Client: What is the target, and where does the binder sit?

Consultant: It is adenosylcobinamide kinase from Actinomycetes, an enzyme of vitamin B12 metabolism. A nanobody is modelled against a lysine- and arginine-rich helix and a neighbouring basic loop. All structures and binding effects here are computed, not measured.

Client: Here are the sequences, numbered sequentially with no antibody scheme.

Target: MPDRTLVLGGARSGKSIAAERLLADVPDVVYVATGGDDAGSPEWAARIAKHRARRPPTWSLAETIDLIPLLQSPGPPLLIDCLTLWLSRTMDTLNVWDNLSHPIPTAPTDPTGLANPTDPADPTGPADPTGPADPTGAANPADPADPAERQPTAVDLLEQEIVRLADAWASTPRRVVAVSNDVGSGIVPADPGTRLFRDLMGRLNTTISLSSTQVLWTIAGRTLPLT

Starting nanobody: QVQLQESGGGLVQAGGSLRLSCAASGSGFGDLVFGWYRQAPGKQRELVAVIGRGNAYLADSVKGRFTISRDNAKNTVYLQMDSLRPEDTAVYYCNADDSDDSDEDYWGQGTQVTVSS

Predicted structure:
Amino acid sequence: MPDRTLVLGGARSGKSIAAERLLADVPDVVYVATGGDDAGSPEWAARIAKHRARRPPTWSLAETIDLIPLLQSPGPPLLIDCLTLWLSRTMDTLNVWDNLSHPIPTAPTDPTGLANPTDPADPTGPADPTGPADPTGAANPADPADPAERQPTAVDLLEQEIVRLADAWASTPRRVVAVSNDVGSGIVPADPGTRLFRDLMGRLNTTISLSSTQVLWTIAGRTLPLT
Amino acid sequence: QVQLQESGGGLVQAGGSLRLSCAASGSGFGDLVFGWYRQAPGKQRELVAVIGRGNAYLADSVKGRFTISRDNAKNTVYLQMDSLRPEDTAVYYCNADDSDDSDEDYWGQGTQVTVSS
């Protein structure tokens, strides 16, 4: 199985530099930037120029959050910078910020009989991501007696994407290095979306770490192997 | 933590040349990505050139006329501007960007370049 390395650290810890140094003598790395997709703008052109200027001229650049197809295909080594932005951008794509653990933005913290958000307040996100599309063209409502037939929430779909990413990581035919933020040692954030992100980032890091061949921790510009 | 100081601007006739310098102080010069931007009166600031460890990039409007280089021993970045045109008249700003996921760009104060026809 190819090497799968996770590099963890905080802001300005040296994690990106450490990851690049692991691949410094490899000429044909694909650098994967999990940033925006505003191709053609002056801001995009400047961002691309800066990414290319940082790395060896023989490396190629992919700006995408679509990591699973990259991990599932053979090819040159990947440097994924970073899983933190992958999670954040995937939450954007699935509208998780507007549809936290409850389908309704006014989260049912009040048990006094506001609409139960699980059944009648189906999340109105623009893509019902796994709506039970009946192949016959009619929506087939879930069987109310079977809890496994409830429509998934945006958070459920995000958690499924995390599992799919972790599976692709564990089975990748490519040599890969990924950068991610070490989170969870501070106080619990008050904002529900930030709290969810912190918790999911921690779970993603753990799942990726457990199927990695090497894990490095960076702090204050120093690098420590964890396995 | 990085401070940038531009120099080398001035008045020059069309077809002439100038060399801008950007002296950087602070730690980590070799890991920074440097850029030159310019802003003409009434226009948005635009990227002119970028240089990092491995590559230099130039905007299409200045390709073949401008060259960017760096001297790590002097902690200095240069913009050599040849075949200058009146439309190159602008304030030129040096910019530095940290490679480690920092949101913070560092900017110099700018140097005026004026190209007379």

What happens to binding if we go with Asp98→Ser in CDR3?

Consultant: It is predicted to be roughly unchanged. A salt bridge to target Arg12 gives way to a backbone hydrogen bond with target Arg54, perhaps an even trade. Asp98 stays.

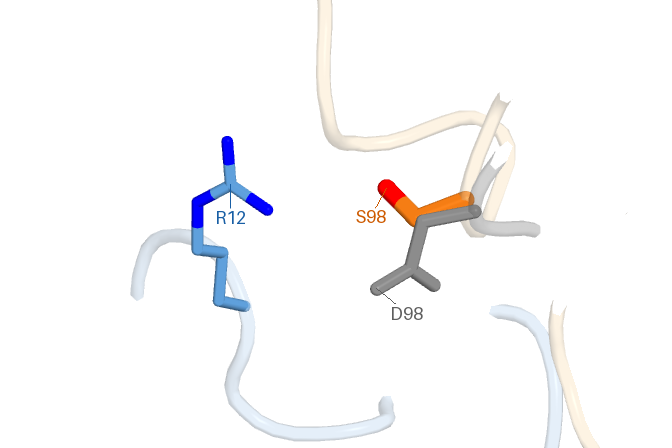
Asp98→Ser near target Arg12, with the old side chain gray, the new one orange and target residues blue. Dashes in these pictures mark polar contacts in a single prediction; only those that persist from model to model count as bonds in the text.

Client: Is binding lost with Ser99→Gly, next door?

Consultant: No, the prediction is a gain. Serine rests against target Arg54, whereas glycine hydrogen-bonds through its backbone to target Ser16. Binder Asp31 also picks up target Arg21 and Arg54. Dropping the side chain may let the loop settle. This mutant becomes the current lead.

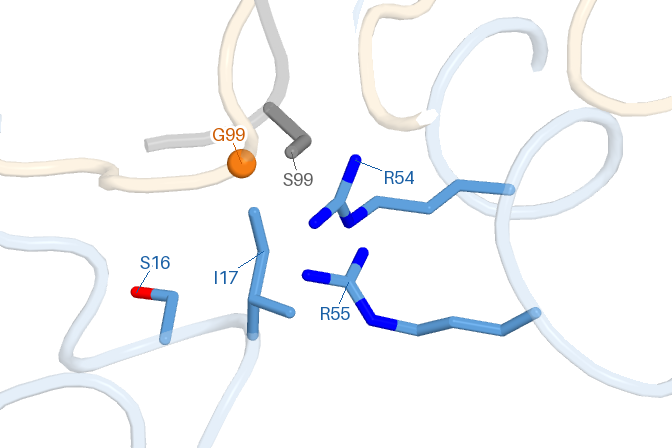
Ser99→Gly with target Ser16, Ile17, Arg54 and Arg55.

Client: Do Ile51→Leu in CDR2 and Asp103→Glu in CDR3 make the association less stable?

Consultant: Yes, in the model it becomes less stable. Leucine loses a faint touch on target Ala53. The longer glutamate still lies against target Ala11 and Arg12 but loses the hydrogen bond to Arg12's backbone, and binder Tyr57 loses packing. Either swap could be responsible, and neither is kept.

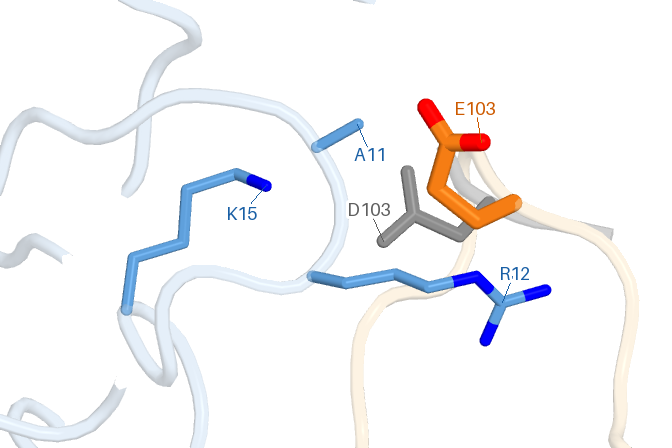
Asp103→Glu with target Ala11, Arg12 and Lys15.

Client: Would the mutant with Val33→Thr in CDR1 and Tyr57→Glu in CDR2 bind less well than the current lead?

Consultant: No, it is expected to bind better. Threonine replaces valine's packing on target Lys50 and Arg54 with a hydrogen bond to Arg54. Glutamate forms a salt bridge with target Arg52, where tyrosine offered packing and a hydrogen bond to the backbone. Both plausibly suit a basic helix, though their shares can't be separated. Both carry forward.

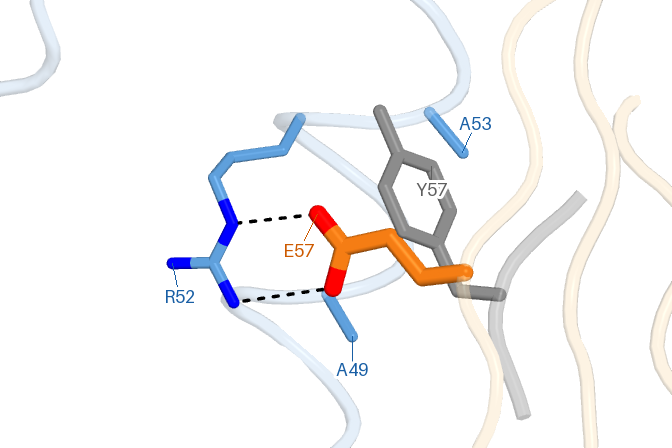
Tyr57→Glu with target Ala49, Arg52 and Ala53.

Client: Would Asn55→Gly in CDR2 with Asp101→Glu in CDR3 count as affinity-maturing?

Consultant: No, predicted affinity stays flat. Glycine bonds backbone to backbone with target Ala53, replacing asparagine's packing there and its bond to target Arg55's backbone. Either acid at 101 hydrogen-bonds to target His51. The current lead stands.

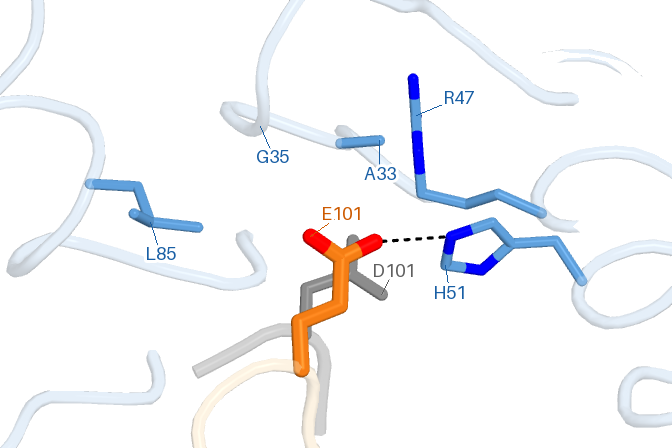
Asp101→Glu with target Arg47, His51 and Leu85.

Client: Quick sanity check on Ser102→Tyr in CDR3: gain, loss, or wash?

Consultant: A computed wash. Serine only grazes this patch, while tyrosine packs against target Thr84, Leu85 and Asn181. Binder Arg53 loses its salt bridge to target Glu20, which may offset that. Serine stays.

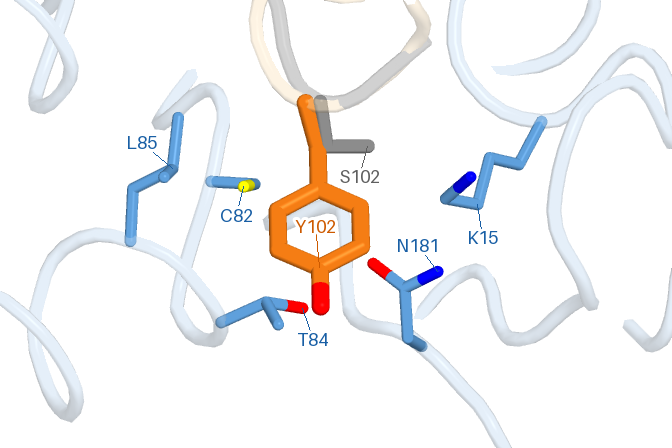
Ser102→Tyr with target Thr84, Leu85 and Asn181.

Client: What does Gly52→Leu in CDR2 do to binding?

Consultant: Predicted binding gets weaker. Leucine presses on target Ala53 and Arg54, which glycine merely brushes, but binder Arg53 loses target Glu20 and binder Asn55 switches backbone partners. A side chain here may push the loop out of place, so we keep glycine.

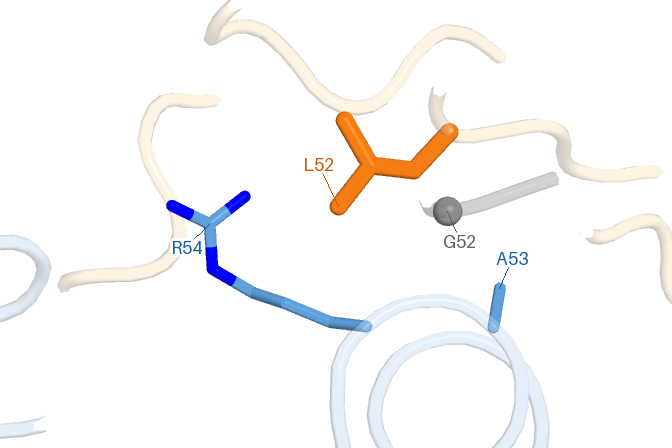
Gly52→Leu with target Ala53 and Arg54.

Client: Is binding lost with Asn95→Ile, at the base of CDR3?

Consultant: No, the model has it preserved. Isoleucine cannot make asparagine's hydrogen bond to target Lys50, and binder Asp97 loses its salt bridge to that lysine too. The contacts don't explain why this costs so little. The swap isn't adopted.

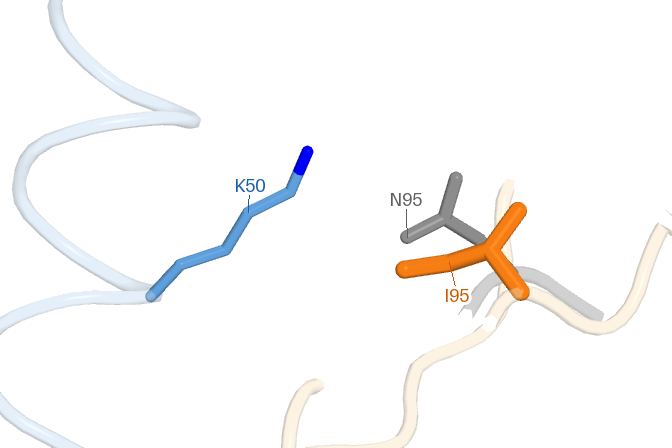
Asn95→Ile with target Lys50.

Client: Do Gly54→Phe in CDR2 and Ser102→Gln in CDR3 destabilize the association?

Consultant: No, it is predicted to become more stable. Glycine has no lasting contact, whereas phenylalanine lies along target Arg54, Arg55, Pro56 and Pro57, with prolines making good partners for a ring. Its backbone also bonds to target Ala53, as do those of its neighbours. Glutamine packs on target Thr84 and Leu85 and hydrogen-bonds to Asn181. Neither swap earns sole credit, and both join the current lead.

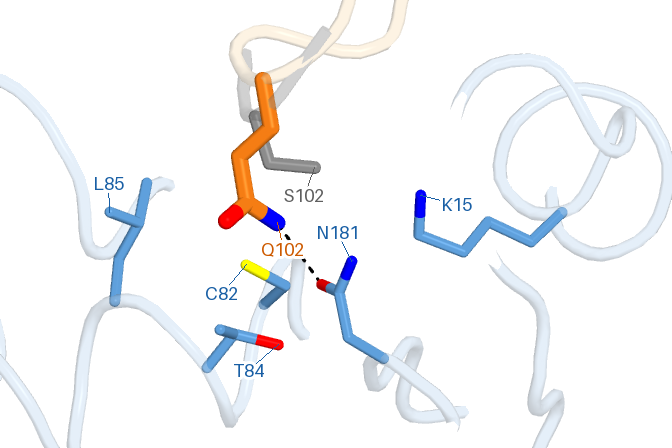
Ser102→Gln with target Thr84, Leu85 and Asn181.

Client: Would the Gly99→Gln mutant bind less well than the current lead?

Consultant: Yes, less well by prediction. Glycine's backbone bond, now to target Arg55, gives way to glutamine's packing and hydrogen bonding on target Arg54. Binder Asp31 and Asp98 lose their backbone bonds to that arginine, and Asp97 loses its bridge to target Lys50. As with serine, a side chain seems to hinder its neighbours, so glycine remains.

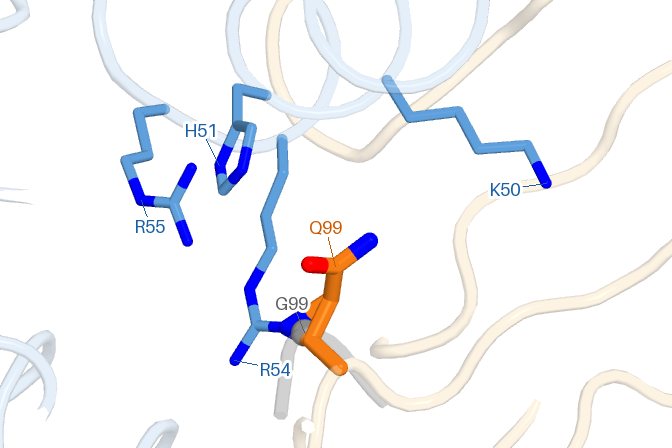
Gly99→Gln with target Lys50, Arg54 and Arg55.

Client: Would Val50→Leu in CDR2 with Asp101→Leu mature affinity?

Consultant: No, they erode computed affinity. Leu50 keeps valine's packing on target Ala49 and Lys50 but loses Ala53, while binder Thr33, Tyr37 and Asn95 all lose contacts with Lys50. Leu101, like aspartate, hardly reaches target Arg47. Crowding around the lysine is plausible, but the pair leaves the cause open. Both are dropped.

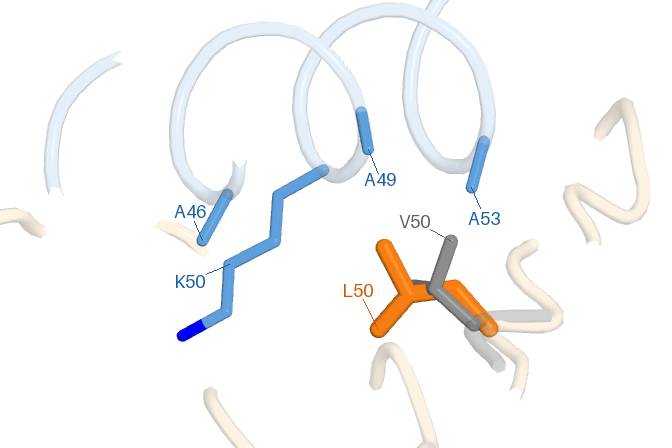
Val50→Leu with target Ala46, Ala49, Lys50 and Ala53.

Client: Gly52→Arg together with Gly99→Lys: gain, loss, or wash?

Consultant: A large predicted loss. The glycines sit by target Ala53 and Arg55, but the mutant has no reliable modelled placement, so its contacts can't be read. Long, positive side chains facing a basic helix could bring both crowding and repulsion. Neither is kept.

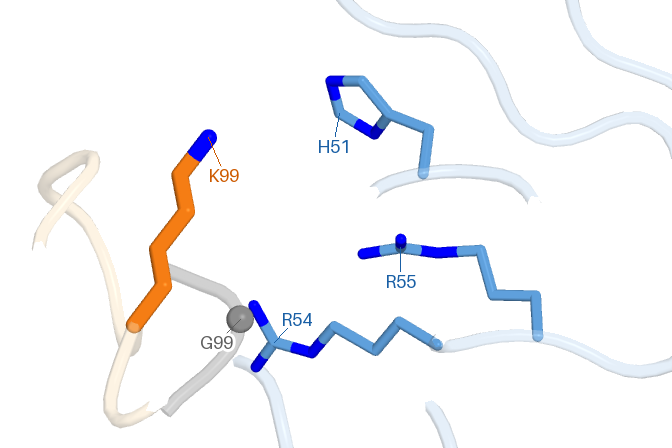
Gly99→Lys with target His51, Arg54 and Arg55.

Client: What happens to binding with Asp101→Gln?

Consultant: It improves in the model. Aspartate skims target Arg47, and glutamine adds only light touches on target Gly35, Gly36 and Leu85. Those hardly explain the gain, though a neutral, polar side chain may suit this spot. This is the new current lead.

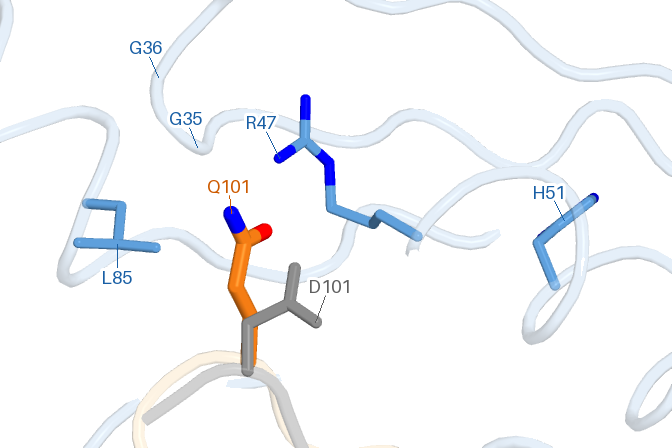
Asp101→Gln with target Gly35, Gly36, Arg47, His51 and Leu85.

Client: Is binding lost with Gly52→Glu?

Consultant: Yes, predicted binding declines sharply. Glutamate packs on target Ala53 and Arg54 and even forms a salt bridge with Arg54. However, binder Arg53 loses its backbone bond to target Ala53, and binder Phe54 comes off target Pro57. Together with leucine and arginine, this suggests that room matters more than charge here. Glycine stays.

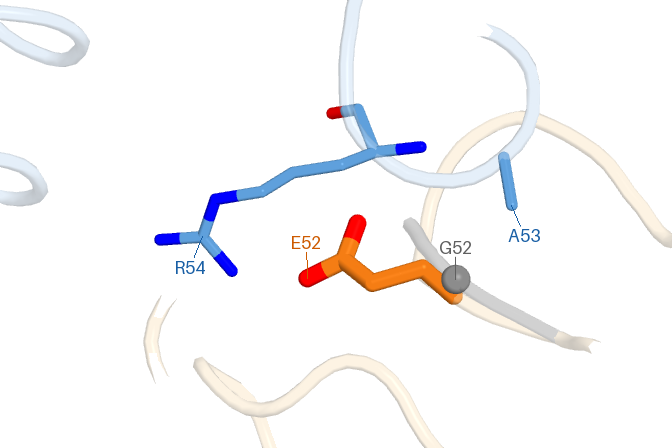
Gly52→Glu with target Ala53 and Arg54.

Client: Does Asp100→Thr in CDR3 make the association less stable?

Consultant: Yes, far less stable in the prediction. Aspartate forms a salt bridge with target Lys15, despite lying near the like-charged target Asp81. Threonine instead hydrogen-bonds to target Ser16. Binder Asp103 takes over the lysine but loses its packing on target Arg12. The charge at 100 appears to anchor the loop, so aspartate remains.

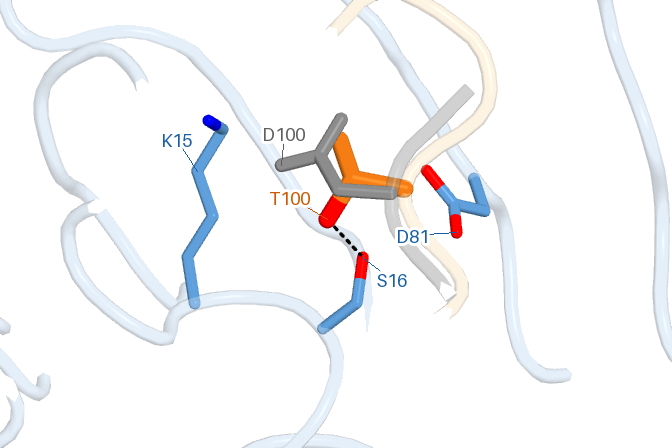
Asp100→Thr with target Lys15, Ser16 and Asp81.

Client: Which design comes out best?

Consultant: The one carrying Val33→Thr, Gly54→Phe, Tyr57→Glu, Ser99→Gly, Asp101→Gln and Ser102→Gln. It is predicted to bind far better than the start, with a confidently modelled interface.

Its sequence: QVQLQESGGGLVQAGGSLRLSCAASGSGFGDLTFGWYRQAPGKQRELVAVIGRFNAELADSVKGRFTISRDNAKNTVYLQMDSLRPEDTAVYYCNADDGDQQDEDYWGQGTQVTVSS

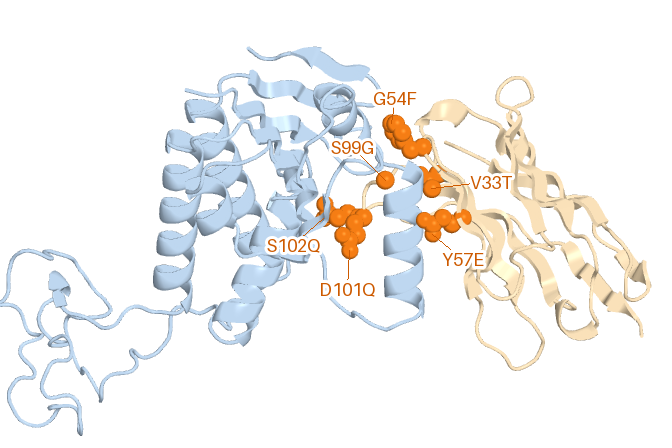
The final complex, with the target pale blue, the binder pale orange and the changed side chains as orange spheres.

Client: So what does this target want from a binder?

Consultant: The predictions favor acidic and polar groups placed against its basic residues: binder Asp100 at target Lys15, Glu57 at Arg52, Thr33 at Arg54, and Asp31 at Arg21. Binder Tyr37, Asp97 and Asp105 surround target Lys50, while Asp103 and Tyr106 hold target Arg12.

They also favor a compact valine at binder position 50, an aromatic ring at 54 against the target's prolines, and glutamines at 101 and 102, although the swaps at 33, 54, 57 and 102 are supported only in pairs. Positions 95 and 98 look more forgiving.

They argue against removing the charge at 100 or adding side chains at Gly52 and Gly99, where a new contact seems to cost more in the surrounding loops than it brings.